Nanobody design against UvsY

The target is the recombination, repair and ssDNA binding protein UvsY: MSRAITVKVATPKVIKALETKLATIKTDYANQEKNEAKYQKDFEKYRKALADYAIANIKKATNIRTNHRSWNNSLNIDFDVDTSGADFPAEPQREFEQLHAHTYKEIVEDITNALTILKMTDEETVNASTMKQIARYL

The starting nanobody, numbered sequentially rather than by an antibody scheme: QVQLQESGGGLVQAGGSLRLSCVASGRTISTMAMVWFRQAPGKERKFVAAILGSMTHYAESVKGRFTISRDNAKNTVHLQMNSLKPEDTAVYYCHSSDTKTDESYWGKGTQVTVSS

A model of the two together, with the target as the first chain:
């Protein structure tokens, strides 16, 4: 939407925003194993839906390629089916951020340090140069 | 306990430069917030600049003229003051704060006088 140019933001507002971001990041990091497990479960369901879709459309398949491996009793079949229809399964997406522990620790440290410094100032507003240092967390 | 000793103050003409130093003893400052305040005669103590980790912050009145820095090897914080104005005349105090214990420490101050 906007690029803040020379705009001074009230110090309490910046502190509140950073505190909110810090709490959100900590919550998301703590939950990321649970969120990843949910995504993997949804993706397994999607994979089954893809197989069902392929079976339902196999009579219209094109570019059929086969490899029968008699030495281990296996058959591999590759083929193409049309996926333009509204009944094609939707691929699940990760709707959460995933952070490495090192990156998480850096973000928490940066926000915590910014909060410490901003709580020591007697300036009513936070200037653009300081905002540039913290903008990526807001 | 932490002891802070400021140095580098003095008399300088307007437009000149000074470099203040604050040497800490008793504890490593690399994990502490290090802050410069100043107090003009008859005025309240005012924030000047702070450094913690890679984060720095400056009062609007000194932005672009003053630079705070830290030398962890010497356990020292510096304030480079350029383009000095008579309004910068004050006693400058070094302050350190431990973010975990809320303990804070003050130096005795160093006088900076900027003549017109």

All structures and binding effects described here are computed, and none has been measured.

The first candidate is Thr31→Asn + Ala33→Leu + Met34→Gln + Met55→Phe. In the binder's CDR1, Thr31 and Met34 have no lasting contact with the target, while Ala33 rests against target Met120. Met55, in CDR2, lies across the target's helical residues Ala114, Ile117, Gln133 and Ile134. The candidate ranks worse than the starting design, which stays the incumbent. Its position on the target is uncertain, so there are no contacts to interpret, and no single edit can be blamed.

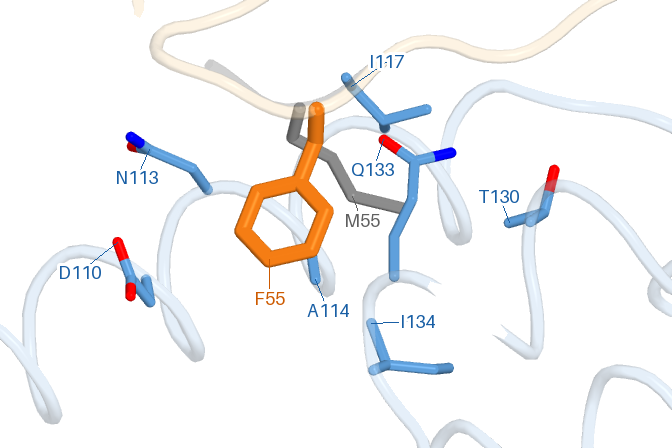
Met55→Phe near target Ala114, Ile117, Gln133 and Ile134, with the old side chain in gray, the new one in orange and target residues in blue. Here and below, any dashes link polar atoms that lie close in one sampled model; only those that persist from model to model count as bonds in the text.

Ile51→Arg + Leu52→Glu + Ser54→Ala + Ser97→Arg comes next. In CDR2, Leu52 covers target Asn113, Thr116 and Ile117, Ile51 grazes Ile117, and Ser54 brushes Asp110 and Gln133. Ser97, in CDR3, just reaches target Met120. Predicted affinity is lower, and the edits are dropped. Glu52 hydrogen-bonds to target Thr116 but leaves Ile117, while binder Arg97 and Val35 settle against Met120. Placing a carboxylate beside a hydrophobic patch may be costly, though the other edits could matter as much.

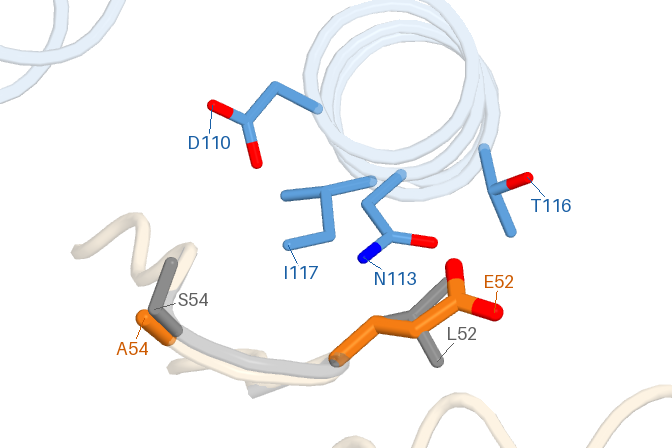
Leu52→Glu and Ser54→Ala beside target Asp110, Asn113, Thr116 and Ile117.

Ala50→Ile + Leu52→Ala + Gly53→Leu + Ser54→Tyr reworks CDR2. Ala50 sits against target Ile117, Leu52 spans Asn113, Thr116 and Ile117, Gly53 skims Asn113, and Ser54 lightly meets Asp110 and Gln133. This set ranks far worse than the incumbent and yields no reliable binding pose. Three small residues grow at once, so crowding is plausible, but contacts cannot confirm it.

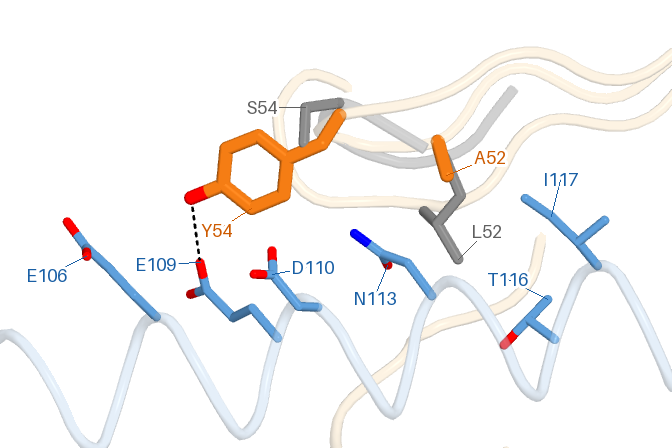
Leu52→Ala and Ser54→Tyr with target Glu106, Glu109, Asp110, Asn113, Thr116 and Ile117.

Ala33→Ile changes only the CDR1 residue whose methyl group meets target Met120. The edit is expected to hurt, and the complex cannot be placed with confidence. Isoleucine is hydrophobic enough to suit a methionine, so the likelier difficulty is fitting its branched bulk into the space.

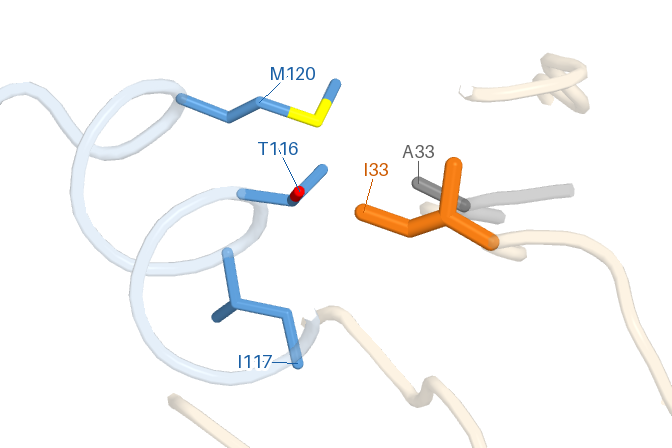
Ala33→Ile near target Thr116, Ile117 and Met120.

Ala33→Arg puts a long, charged side chain at the same contact with target Met120. It ranks far lower than the incumbent, again without a dependable pose. Arginine probably adds the cost of burying a charge to that of extra size. The binder keeps Ala33.

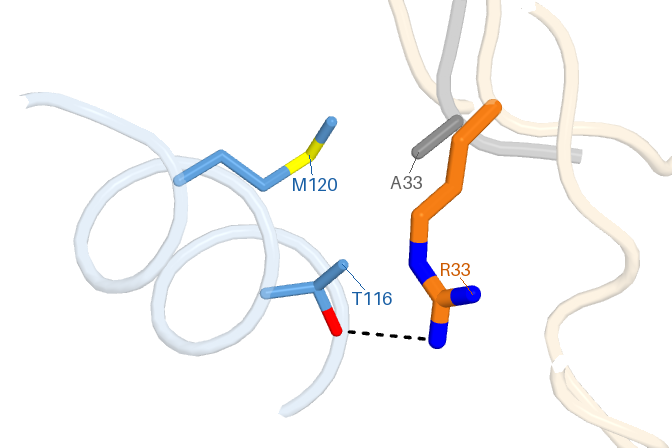
Ala33→Arg near target Thr116 and Met120.

Ser54→Asn alters a CDR2 residue at the fringe of target Asp110 and Gln133. The ranking is about the same, and the edit is not kept. Asn54 has only a faint contact with target Gln133, so exchanging one small, neutral polar group for another here seems to change little.

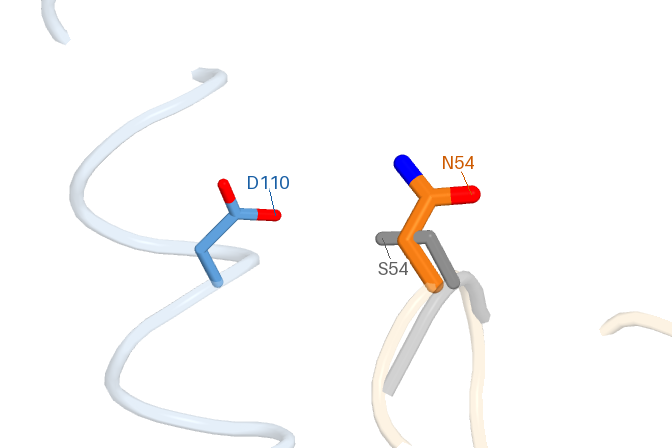
Ser54→Asn beside target Asp110.

Ala59→Arg sits at the end of CDR2, where the alanine touches Glu123 in a target loop. Predicted affinity is higher, and this candidate becomes the incumbent. Arg59 keeps the contact with Glu123 and forms a salt bridge with neighboring Asp122. The surrounding interface adjusts: binder Phe47 gains target Met120 and binder Glu60 makes a backbone hydrogen bond with Glu123, while binder Ala33 leaves Met120 and His57 no longer rests against target Thr121. The likely benefit is a positive charge on a side chain long enough to reach this acidic loop.

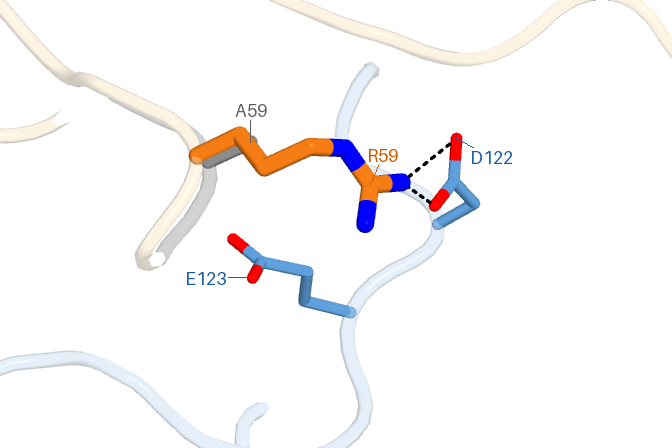
Ala59→Arg with target Asp122 and Glu123.

Leu52→Ile, made on the Arg59 design, moves the branch point of the side chain that covers target Asn113, Thr116 and Ile117. It ranks about level with the incumbent, so leucine stays. Ile52 holds Asn113 and Ile117 but not Thr116. Elsewhere, binder His95 gains target Met120 and binder Met55 loses target Gln133. These small changes may cancel, and leucine's exact shape appears unimportant.

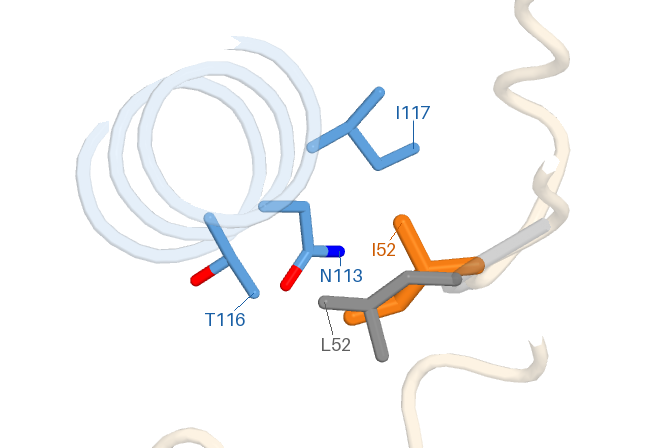
Leu52→Ile against target Asn113, Thr116 and Ile117.

The next candidate is Leu52→Pro + Met55→Phe + Thr56→Val + Ser97→Glu. In the incumbent, Leu52 and Met55 both meet target Ile117 and its helical neighbors, Thr56 makes a backbone hydrogen bond with target Gln133, and Ser97 grazes target Met120. Together the edits are expected to hurt a great deal, and none is carried forward. Pro52 loses Thr116, and Phe55 touches Ala114 and Gln133 but neither Ile117 nor Ile134. Val56 retains the backbone bond, and Glu97 lies against Met120. Binder Lys46 gains a salt bridge to target Asp122, while Phe47 loses its backbone bond to that residue. Proline may distort CDR2, and glutamate is a poor partner for methionine, but neither effect is isolated.

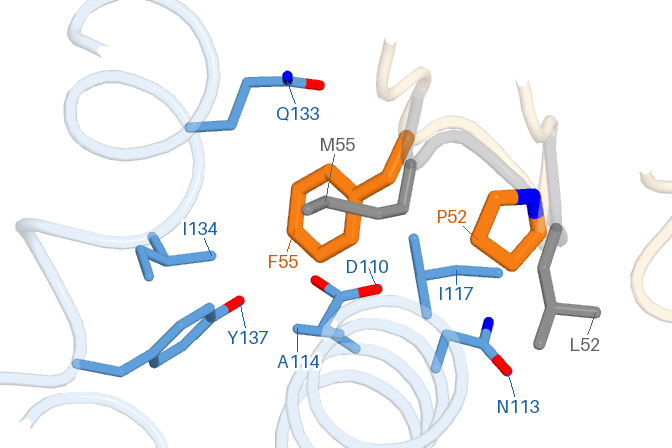
Met55→Phe and Leu52→Pro among target Asn113, Ala114, Ile117, Gln133, Ile134 and Tyr137.

Gly53→Leu adds a side chain where CDR2 only skims target Asn113. Predicted affinity is much lower, and glycine is retained. Leu53 makes the same marginal contact, so the contacts do not explain the drop. Leucine may strain the loop or leave a greasy group exposed beside a polar stretch of helix.

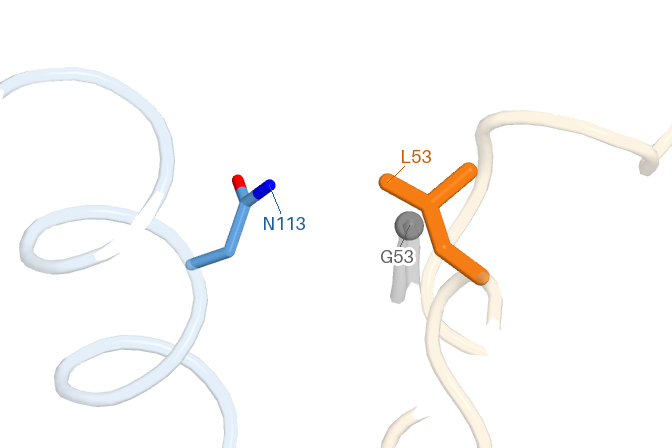
Gly53→Leu next to target Asn113.

Arg59→Tyr replaces the binder residue that pairs with target Asp122 and lies along Glu123. The candidate ranks far worse, so Arg59 stays. Tyr59 still touches Glu123, but the salt bridge is gone, and binder Phe47 loses both target Met120 and its backbone bond to Asp122. Contacts gained by binder Ala33 and His57 do not compensate. With alanine and tyrosine both ranking below arginine, charge rather than bulk is probably what this position needs.

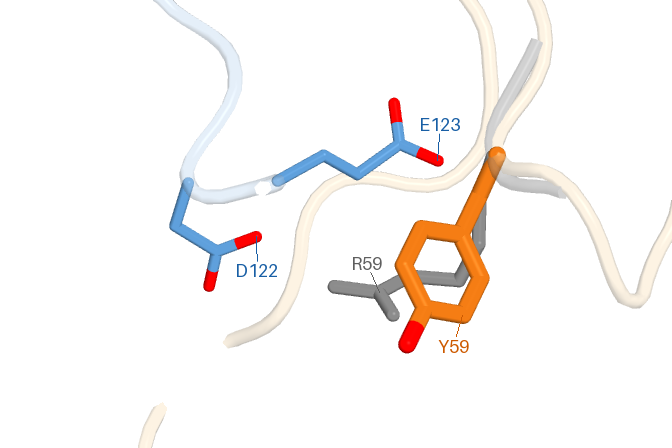
Arg59→Tyr with target Asp122 and Glu123.

Met55→Phe is now tried alone, at the CDR2 position covering target Ala114, Ile117, Gln133 and Ile134. It ranks better and joins Arg59 in a new incumbent. Phe55 keeps all of methionine's partners and adds target Thr130. A broad, rigid ring probably fills this largely hydrophobic patch more completely than a flexible chain does. The earlier candidates containing this edit likely suffered from the edits that came with it, a reminder that a group's ranking says little about each member.

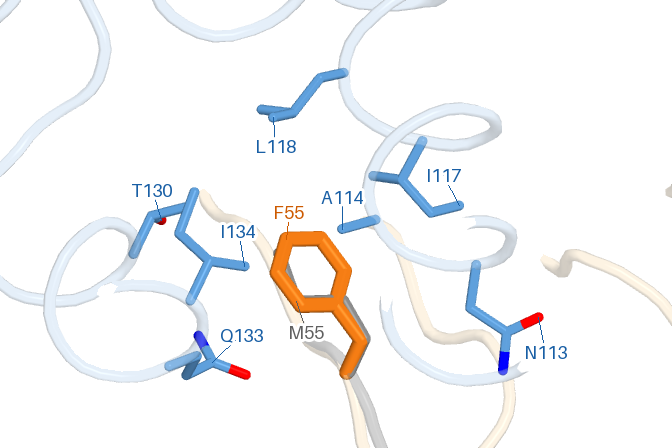
Met55→Phe among target Ala114, Ile117, Leu118, Thr130, Gln133 and Ile134.

Ser54→Arg lengthens a binder residue that, in this incumbent, only brushes target Gln133. Predicted affinity is essentially unchanged, and the edit is not adopted. Arg54 forms a salt bridge with target Asp110 but also comes close to target Arg136. Repulsion between the arginines may offset the attraction.

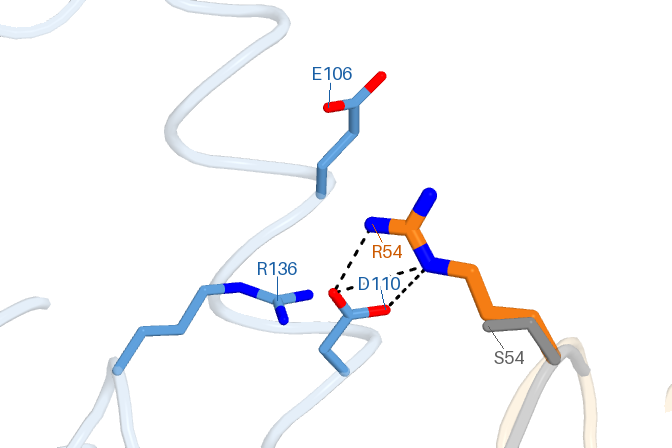
Ser54→Arg with target Glu106, Asp110 and Arg136.

Phe55→Ile exchanges the ring that spans target Ala114, Ile117, Thr130, Gln133 and Ile134 for a shorter, branched group. This candidate ranks lower, and Phe55 remains. Ile55 keeps only Ala114 and Ile117. Gains elsewhere, including a salt bridge from binder Arg59 to target Glu123 and a hydrogen bond from binder Ser54 to target Asp110, do not make up the difference. Hydrophobicity alone seems insufficient here, since both methionine and phenylalanine reach across to Gln133 and Ile134.

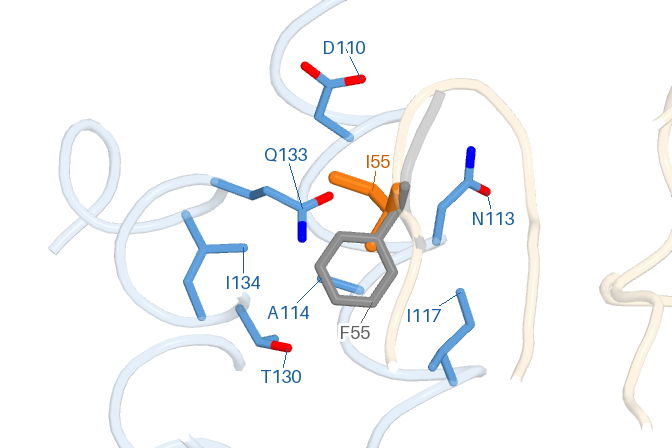
Phe55→Ile among target Ala114, Ile117, Thr130, Gln133 and Ile134.

Leu52→Ala + Gly53→Thr + Ser54→Arg + Tyr58→His again reshapes CDR2. Beforehand, Leu52 covers target Asn113, Thr116 and Ile117, Gly53 skims Asn113, Ser54 brushes Gln133, and Tyr58 makes a backbone hydrogen bond with target Asn127. The combination is expected to help and becomes the incumbent with all four edits. Ala52 touches only Asn113, while Thr53 rests against target Glu109 and makes a backbone hydrogen bond with Asn113. Arg54 now lies along target Glu106 and forms salt bridges with Glu109 and Asp110, with no close approach to Arg136. His58 has only light contacts, and binder Phe47 loses its backbone bond to target Asp122. Binder Ala33 gains target Ile117 as His57 leaves it, and binder Val35 and Phe37 close in on target Met120. Since Ser54→Arg alone made no clear difference, its new neighbors may help turn it toward the acidic residues, but the credit belongs to the set.

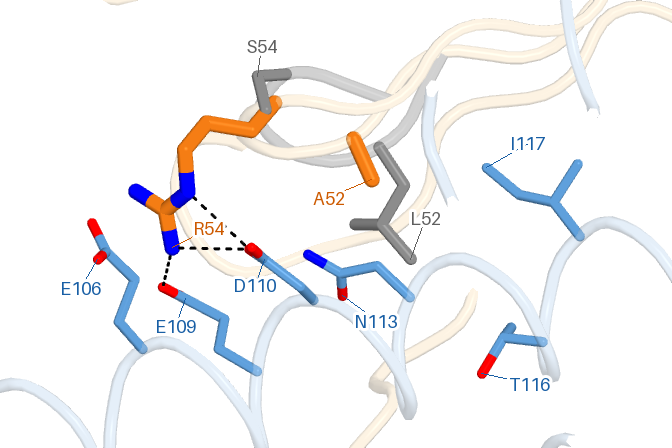
Leu52→Ala and Ser54→Arg with target Glu106, Glu109, Asp110, Asn113, Thr116 and Ile117.

Ala33→Lys + Arg54→Asn + Phe55→Arg + Thr99→Pro involves all three CDRs. Ala33 meets target Ile117, Arg54 pairs with target Glu109 and Asp110, Phe55 fills the patch around target Ile117 and Ile134, and Thr99 rests on target Thr116. Predicted affinity falls sharply, so the incumbent stands. The binder adopts a different pose, in which Asn54 has no lasting contact and Arg55 hydrogen-bonds to the backbone of target Lys119 and Met120. Lys33 forms a salt bridge with target Glu123, which Pro99 also touches. Removing the ring and the Arg54 salt bridges together probably undermines the previous pose, though the edits cannot be separated.

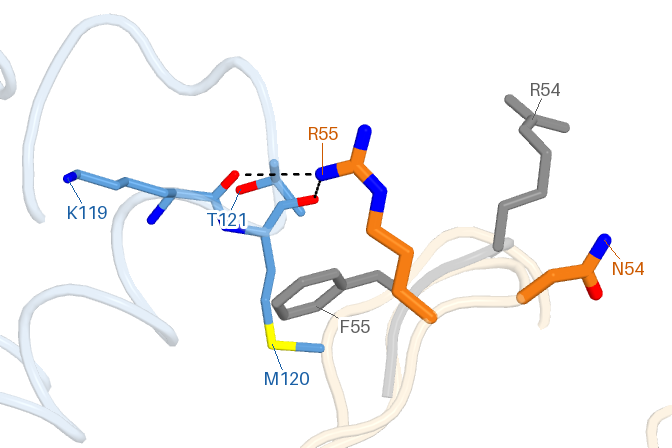
Phe55→Arg and Arg54→Asn near target Lys119, Met120 and Thr121, with the old binder overlaid on the new pose.

The best design overall carries Leu52→Ala + Gly53→Thr + Ser54→Arg + Met55→Phe + Tyr58→His + Ala59→Arg. It ranks far better than the start, and its interface is predicted with confidence.

Its sequence is: QVQLQESGGGLVQAGGSLRLSCVASGRTISTMAMVWFRQAPGKERKFVAAIATRFTHHRESVKGRFTISRDNAKNTVHLQMNSLKPEDTAVYYCHSSDTKTDESYWGKGTQVTVSS

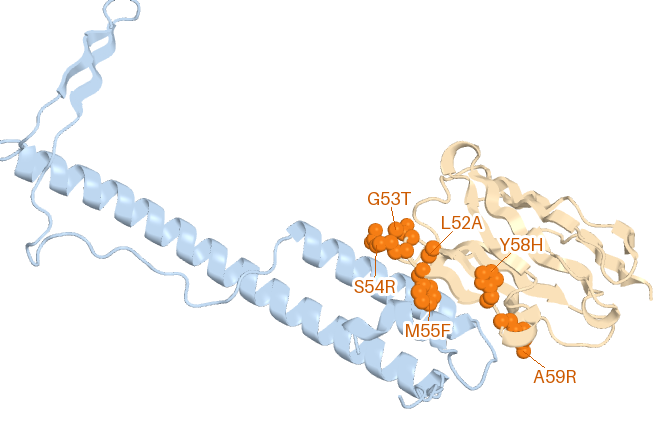
The whole final complex, with the target in pale blue, the binder in pale orange and side chains that differ from the start as orange spheres.

Against UvsY, the predictions favor a hydrophobic center flanked by positive charges. Binder Ala33, Val35, Phe37, Phe47, Ala50 and His95 cover target Ile117 and Met120, and position 55 does best with an aromatic ring reaching from Ala114 to Ile134. On one flank, binder Arg59 pairs with target Asp122, as does Lys46. On the other, binder Arg54 meets target Glu109 and Asp110, an edit favored only alongside Ala52, Thr53 and His58. Binder Thr56, His57 and Glu60 add hydrogen bonds around target Glu123, Asn127, Thr130 and Gln133. The predictions argue against enlarging Ala33, placing leucine at 53, shortening the side chain at 55 or removing the charge at 59. A new salt bridge is not necessarily a predicted gain, particularly when it brings like charges together or comes with a loss of hydrophobic contact.